# Minibinder variants against a phosphotyrosine protein phosphatase I domain-containing protein

Target sequence: MTERKKILIICTGNSARSQMAEGLLRHMRSDVYDVFSAGTHPSSVRPEAVEALRERGIDISGSRSKSVDEFAAVEIDFVLTVCDDASEACPLFPAKTMLIHHGFRDPAHAVGDFESRLKAFREVCDEIAEYLEKDFLPLIEAEALILP

Starting binder sequence: SEAAREERRLKEVVIKILAHFLKQIEGDAESDFEFVRKKEEKGAPGAAEKIARMKELIKEMQRLLKQFQADVDGTTREELAEFFSLMRQYHRLL

Predicted structure:
């Protein structure tokens, strides 16, 4: 029996975009993929990210921000970088790993009270969910369709 | 035959996905080139050579996609695999 293919989602802090992307993708396809996230300069998971996913029925309250270095010995099949700085991590991965980049605006730049900041996180979360479903998943699966 | 119709449908799906992906690469190209230049300012060598290669890879992907769209039935799985190889080469330059 073959292990599930592994997807690693990388941003700078592993606090917002990559955490939301991990939660969404795991919710969509953990039947097929093992999904992880990491940061090039890890910090801490944003409460706004936790709440945005909770509103979708997805619980990431137990998640932690992690360094990409924790995956140095893990065979990763697909890497998705979601911010420009995350591409600094690309040399860590061997040629067989498919690297895909799709940047999202940083919702942590939103100002105001929690609800105002949460609104920005919801919007980015919606953008990520649409991208994963309509672009990312079809792309990574298209190559498998044409293999002998 | 049913097998031939099924193979054509598979190719059509893959070609549409590749078209969408190439459009994203084309839309991001100038940003990608600037990103590679900025890495050279921070010590990573070879930006001009990398950018030239990225431009060549985009042109080759464009050529293959036009070929695929013009003749779906004549497109081979090996040619589709070549597109994925060009894509991997492009992303590795970032």
């Amino acid at each position: 029996m073959t292990e599930r293919k592994k997807i690693l989602i990388i941003c700078t802090g592993n606090s917002a975009r990559s955490q939301m992307a991990e939660g969404l993708l795991r919710h969509m396809r953990s039947d097929v993929y093992d999904v992880f996230s990491a940061g090039t300069h890890p910090s801490s998971v944003r409460p706004e990210a936790v709440e945005a996913l909770r509103e979708r029925g997805i619980d990431i309250s137990g998640s932690r921000s992690k360094s990409v270095d924790e995956f140095a010995a893990v065979e990763i099949d697909f890497v998705l970088t979601v911010c420009d700085d995350a591409s600094e991590a690309c040399p860590l991965f061997p040629a067989k790993t498919m690297l895909i980049h799709h940047g999202f605006r940083d919702p942590a730049h939103a100002v105001g009270d929690f609800e105002s900041r949460l609104k920005a996180f919801r919007e980015v979360c919606d953008e990520i969910a649409e991208y994963l479903e309509k672009d990312f998943l079809p792309l990574i699966e298209a190559e498998a369709l044409i293999l002998p | 035959s049913e097998a031939a119709r099924e193979e054509r449908r598979l190719k059509e799906v893959v070609i549409k996905i590749l078209a969408h992906f190439l459009k994203q690469i084309e839309g991001d190209a100038e940003s990608d080139f600037e990103f590679v230049r900025k890495k050279e300012e921070k010590g990573a060598p070879g930006a001009a050579e990398k950018i030239a290669r990225m431009k060549e890879l985009i042109k080759e992907m464009q050529r293959l996609l036009k070929q695929f769209q013009a003749d779906v039935d004549g497109t081979t799985r090996e040619e589709l695999a070549e597109f994925f190889s060009l894509m991997r080469q492009y992303h590795r330059l970032l």

All structures and binding outcomes here are computed predictions, not measurements.

## Helix 3 and the target's loop and strand

Problem: Binder F84 packs against target A142, E143 and I146, and binder H91 against target L99. What follows from the replacements F84L and H91N?

Solution: The pair is predicted to diminish binding, so the start remains the reference, the best design so far. L84 loses target A142, and N91 trades packing for a hydrogen bond to the L99 backbone. The smaller side chains probably bury less surface.

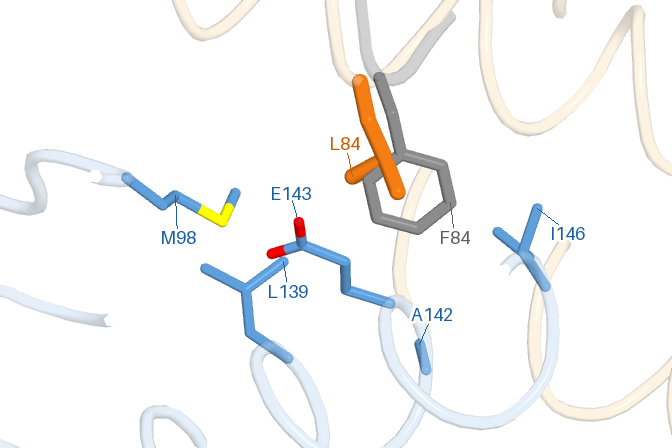
F84L is shown with the old side chain gray, the new one orange, and target residues, including A142, E143 and I146, blue. Here and below, any dashes link polar atoms that lie close in one sampled model; the discussion ignores those that don't recur across predictions.

Problem: Binder H20 hydrogen-bonds to target D135, while binder R92 bonds to the backbone of target loop residues F93, P94, A95 and T97. How do H20Y and R92I fare?

Solution: They are predicted to be severely damaging. The binder cannot be placed reliably, so contacts cannot explain the loss.

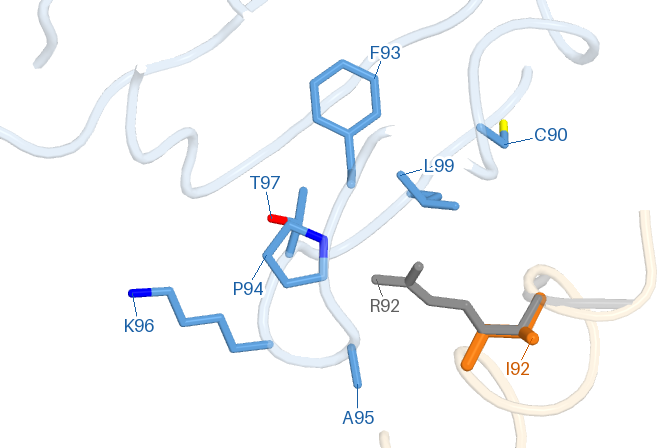
R92I is overlaid on the earlier design's pose, near target F93 to T97.

Problem: Besides bonding to that loop, binder R92 rests against target A95 and L99. What does R92V do alone?

Solution: This step underperforms in silico. V92 makes no lasting target contact, probably because valine is too short to span the gap.

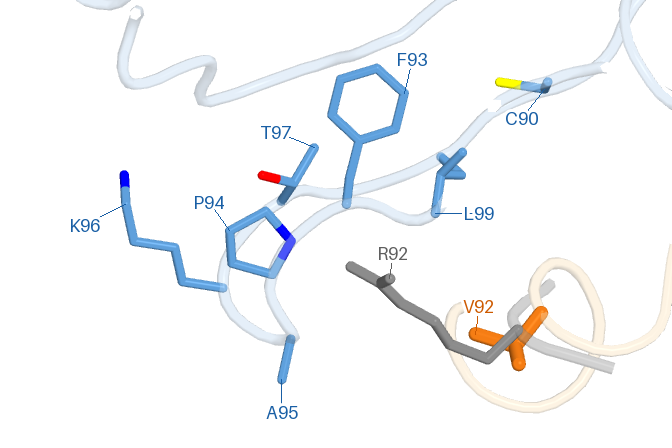
R92V is shown with target F93 to T97 and L99.

## The far end of helix 1 and the flanking contacts

Problem: Binder F35 lies against target S87. What is the effect of F35I?

Solution: It is predicted to boost binding greatly and enters the reference. I35 packs against target D84 and H101, while binder Q24, K39 and K42 gain contacts with target D135, S87 and D85, respectively. A compact hydrophobic side chain may let helix 1 settle more closely.

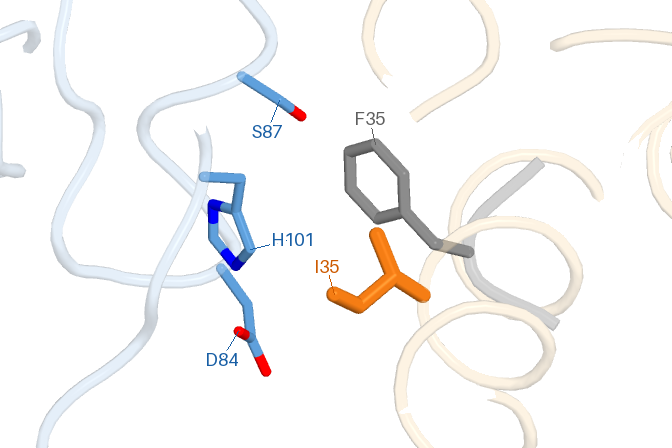
F35I is shown with target D84, S87 and H101.

Problem: Binder K39 hydrogen-bonds to target S87, and binder R92 holds the target loop. What happens with K39R and R92L?

Solution: The variant underperforms badly in silico. R39 bonds to the target's D84 backbone instead, and L92 touches only target L99. Leucine may offer neither the hydrogen bonds nor the bulk this site favors, though K39R could share the blame.

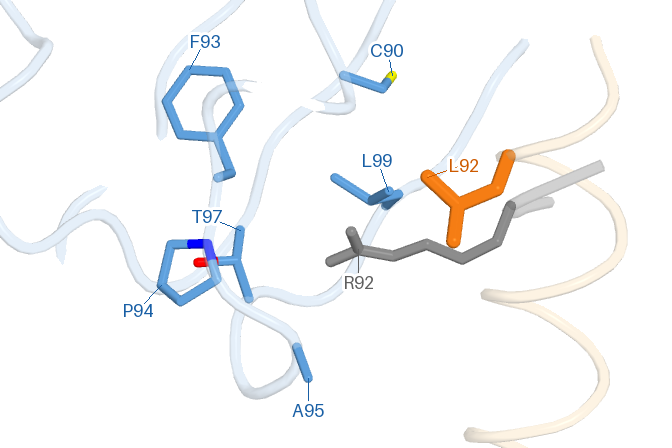
R92L appears beside target F93, A95 and L99.

Problem: Binder K42 forms a salt bridge with target D85, and binder L80 contacts target I146. How do K42H and L80A compare?

Solution: Together they are predicted to diminish binding sharply. H42 has no stable partner, while A80 still meets I146. The lost charge pair and thinner hydrophobic cover may both contribute.

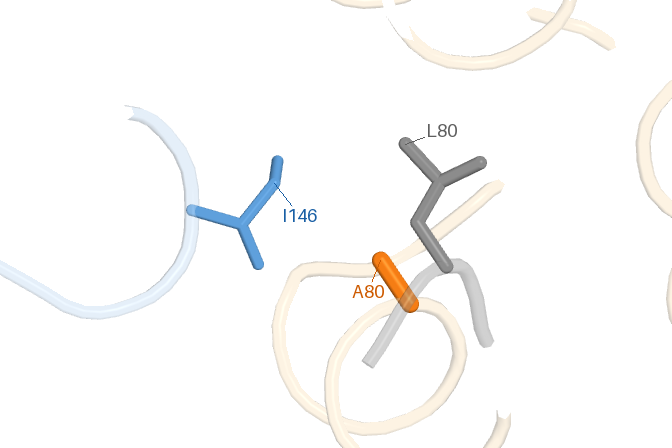
L80A is shown with target I146.

Problem: Binder Q24 leans on target D135, and binder R92 bonds to the target loop. What comes of Q24I with R92Y?

Solution: The pair is predicted to be tolerated, and the reference stands. I24 keeps the D135 contact, while Y92 only grazes target F93, A95 and L99. A new hydrogen bond from binder D28 to target H102 may help offset bonds lost at binder positions 39, 42 and 92.

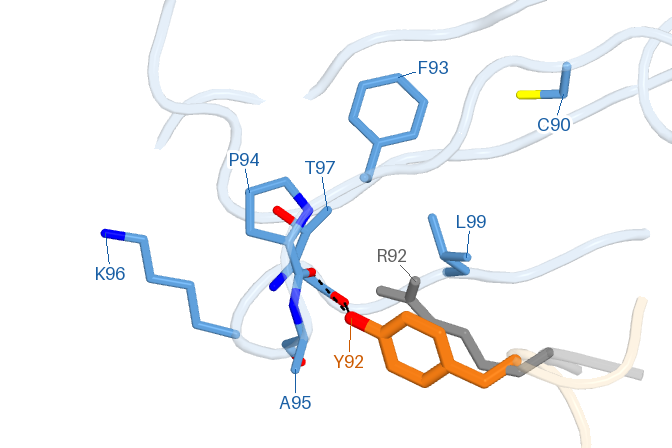
R92Y appears with target F93, A95 and L99.

Problem: Binder L10 sits against target L145, and binder K39 bonds to target S87. What do L10D and K39E bring?

Solution: This step is predicted to be damaging. D10 merely brushes L145, and E39 loses hold of the target. Aspartate probably suits a hydrophobic neighbor poorly, and target D84 and D85 may repel glutamate.

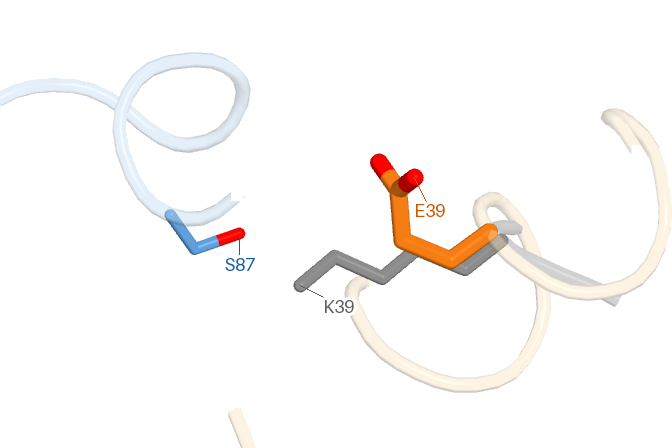
K39E is shown with target S87.

Problem: Binder I35 packs against target D84 and H101, and binder L94 also meets H101. What results from I35T and L94E?

Solution: They are predicted to be highly damaging. Neither new residue keeps a steady contact, and the contacts that came with F35I disappear. The surface around H101 appears to prefer nonpolar partners, though the two effects cannot be separated.

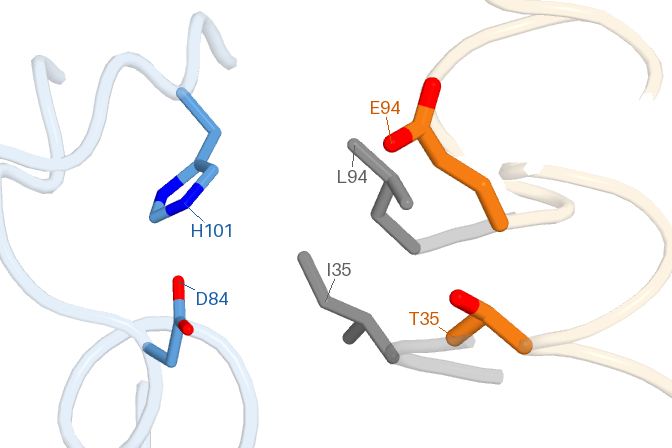
I35T and L94E are shown with target D84 and H101.

## The target's strand and the helix around D135

Problem: Binder I17 touches target P138, L139 and A142. Binder H91 now lies along target L99, I100 and H101, bonding to the L99 backbone. How do I17V and H91M fare?

Solution: The pair is predicted to be advantageous, and both are carried forward. Each keeps its packing partners, and binder R88 gains a bond to the target's K96 backbone. Nonpolar packing on the strand may outweigh histidine's hydrogen bond, but neither replacement is tested alone.

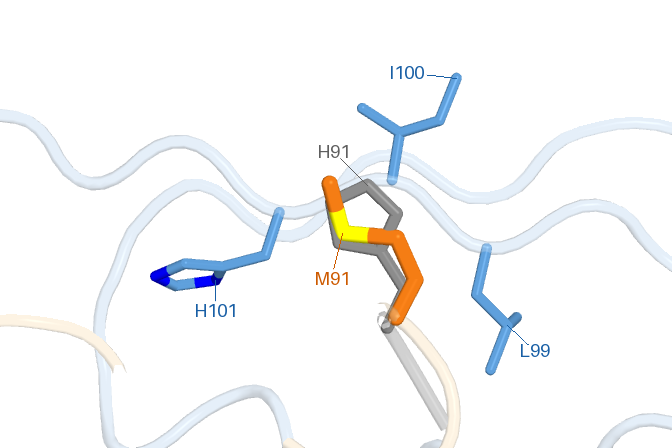
H91M is shown with target L99, I100 and H101.

Problem: Binder Q24 now contacts target H102, and binder M91 covers target L99 to H101. What follows from Q24T and M91F?

Solution: The variant outperforms the reference in silico and takes its place. T24 hydrogen-bonds to target D135, F91 covers the same strand residues, and binder H20 and D28 gain bonds to target K134 and H102, respectively. The broad ring, the added hydrogen bonds or both may be responsible.

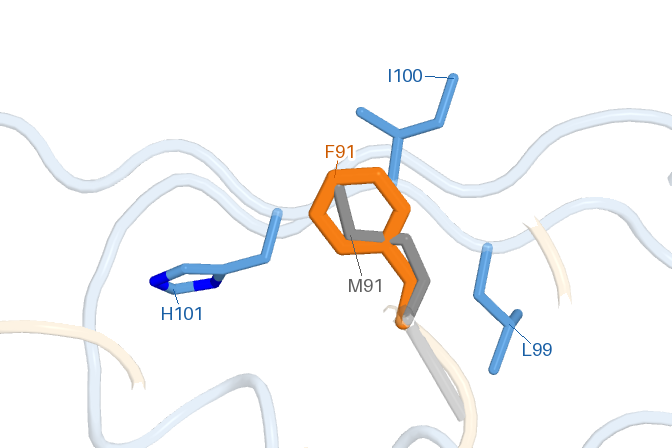
M91F appears beside target L99, I100 and H101.

## Along helix 1 and the interface rim

Problem: Binder K38 has no steady partner on the target. What does K38N do?

Solution: It is predicted to be neutral and is not kept. N38 also lacks a partner, suggesting that this position contributes little.

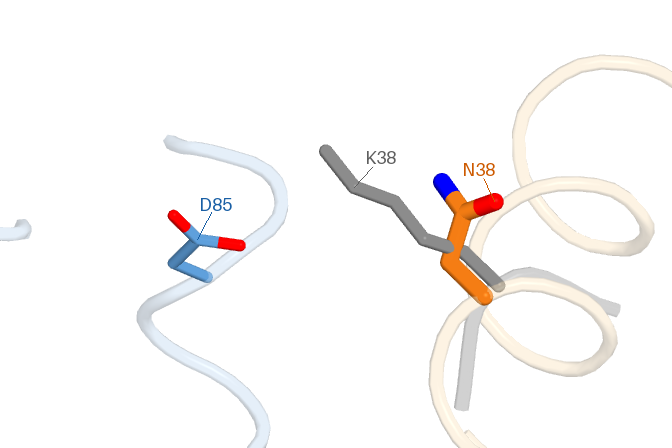
K38N is shown with target D85.

Problem: Binder H20 bonds to target D135 and the K134 backbone, while binder K42 now pairs with target E88. What is the effect of H20R and K42R?

Solution: Predicted binding hardly moves, so the reference stays. R20 keeps the backbone bond and forms a salt bridge with D135, while R42 pairs with target D85. These polar contacts seem roughly interchangeable.

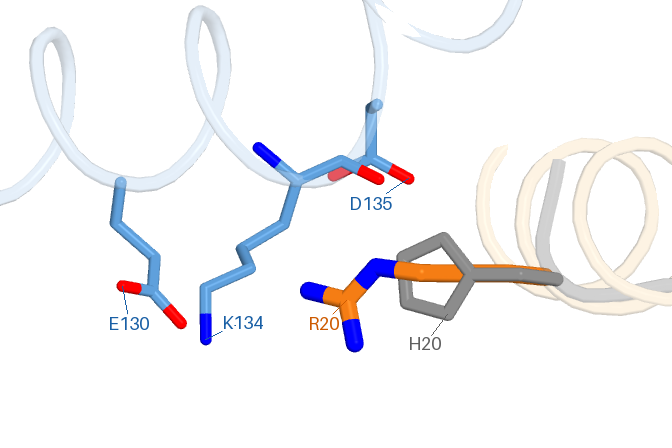
H20R is shown with target E130, K134 and D135.

Problem: Binder F21 packs against target D135 and L139, and binder D28 bonds to target H102. What happens with F21N and D28N?

Solution: The variant matches the reference in silico without displacing it. N21 keeps both partners and N28 retains its bond. A new hydrogen bond from N21 to the D135 backbone may compensate for the missing ring.

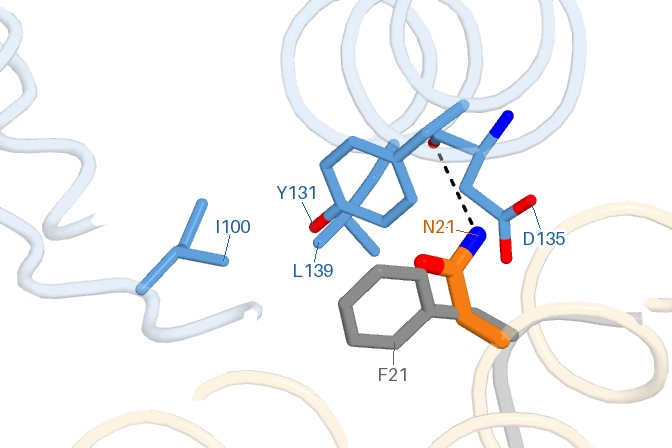
F21N appears among target I100, Y131, D135 and L139.

Problem: Binder H20 bonds to target K134 and D135, and binder R92 to the target loop backbone. How do H20K and R92W compare?

Solution: They are predicted to be tolerated but are not adopted. K20 forms a salt bridge with D135, and W92 contacts only target L99. The charge pair or the ring's bulk may make up for the lost loop bonds.

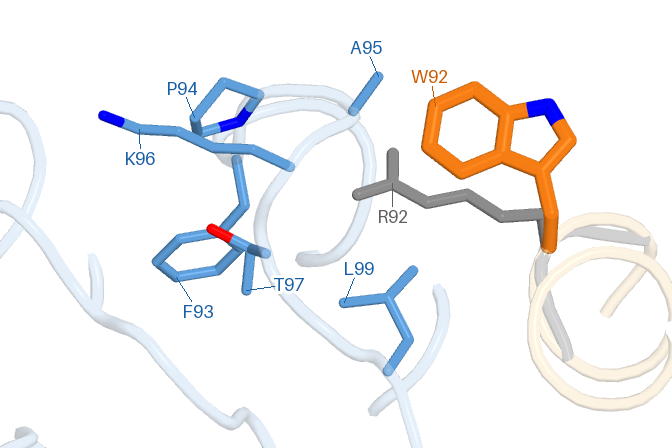
R92W is shown with target F93 to T97 and L99.

Problem: Binder L10 and L94 rest on target L145 and H101, respectively. What comes of L10M and L94M?

Solution: Binding is predicted to stay about level, leaving the reference unchanged. M10 skims target L145 and I146, and M94 still meets H101. Methionine probably preserves enough nonpolar character at both edges.

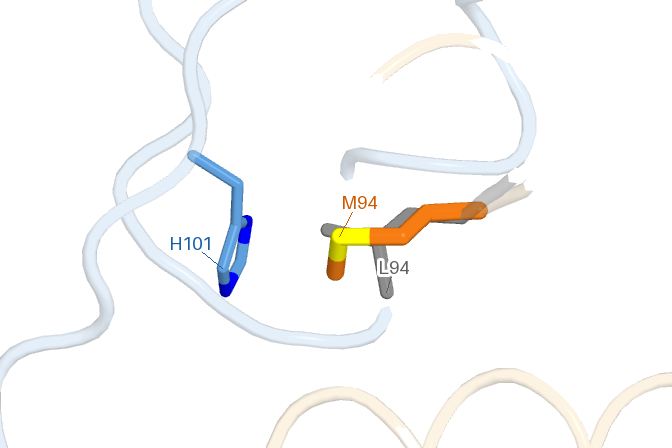
L94M is shown with target H101.

## What the target wants from a binder

The best design carries I17V, Q24T, F35I and H91F, and far outperforms the start in silico.

Final binder sequence: SEAAREERRLKEVVIKVLAHFLKTIEGDAESDFEIVRKKEEKGAPGAAEKIARMKELIKEMQRLLKQFQADVDGTTREELAEFFSLMRQYFRLL

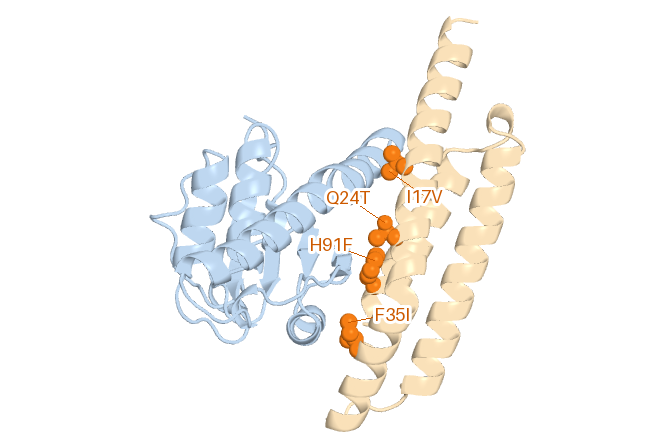
The final complex shows the target in pale blue and the binder in pale orange, with side chains that differ from the start as orange spheres.

The predictions favor a compact hydrophobic residue at binder position 35, against target D84 and H101; F35I is the only gain traced to a single replacement. They also favor phenylalanine at 91 on the target strand, alongside valine at 17 and threonine at 24.

Nonpolar binder residues at 10, 14, 17, 80, 84 and 87 cover the target helix from P138 to I146, and leucine or methionine at 94 meets target H101. Around them, the predictions favor hydrogen-bond donors at binder position 20 facing target D135, a polar residue at 28 facing target H102, and a positive charge at 42 near target D85 and E88. Binder R92 bonds to the target loop, although large aromatics there are tolerated in paired replacements.

The predictions disfavor valine at binder position 92. With less certainty, because these came in pairs, they also disfavor isoleucine or leucine there, smaller residues at 80 and 84, threonine at 35, asparagine at 91, and acidic residues at 10, 39 and 94.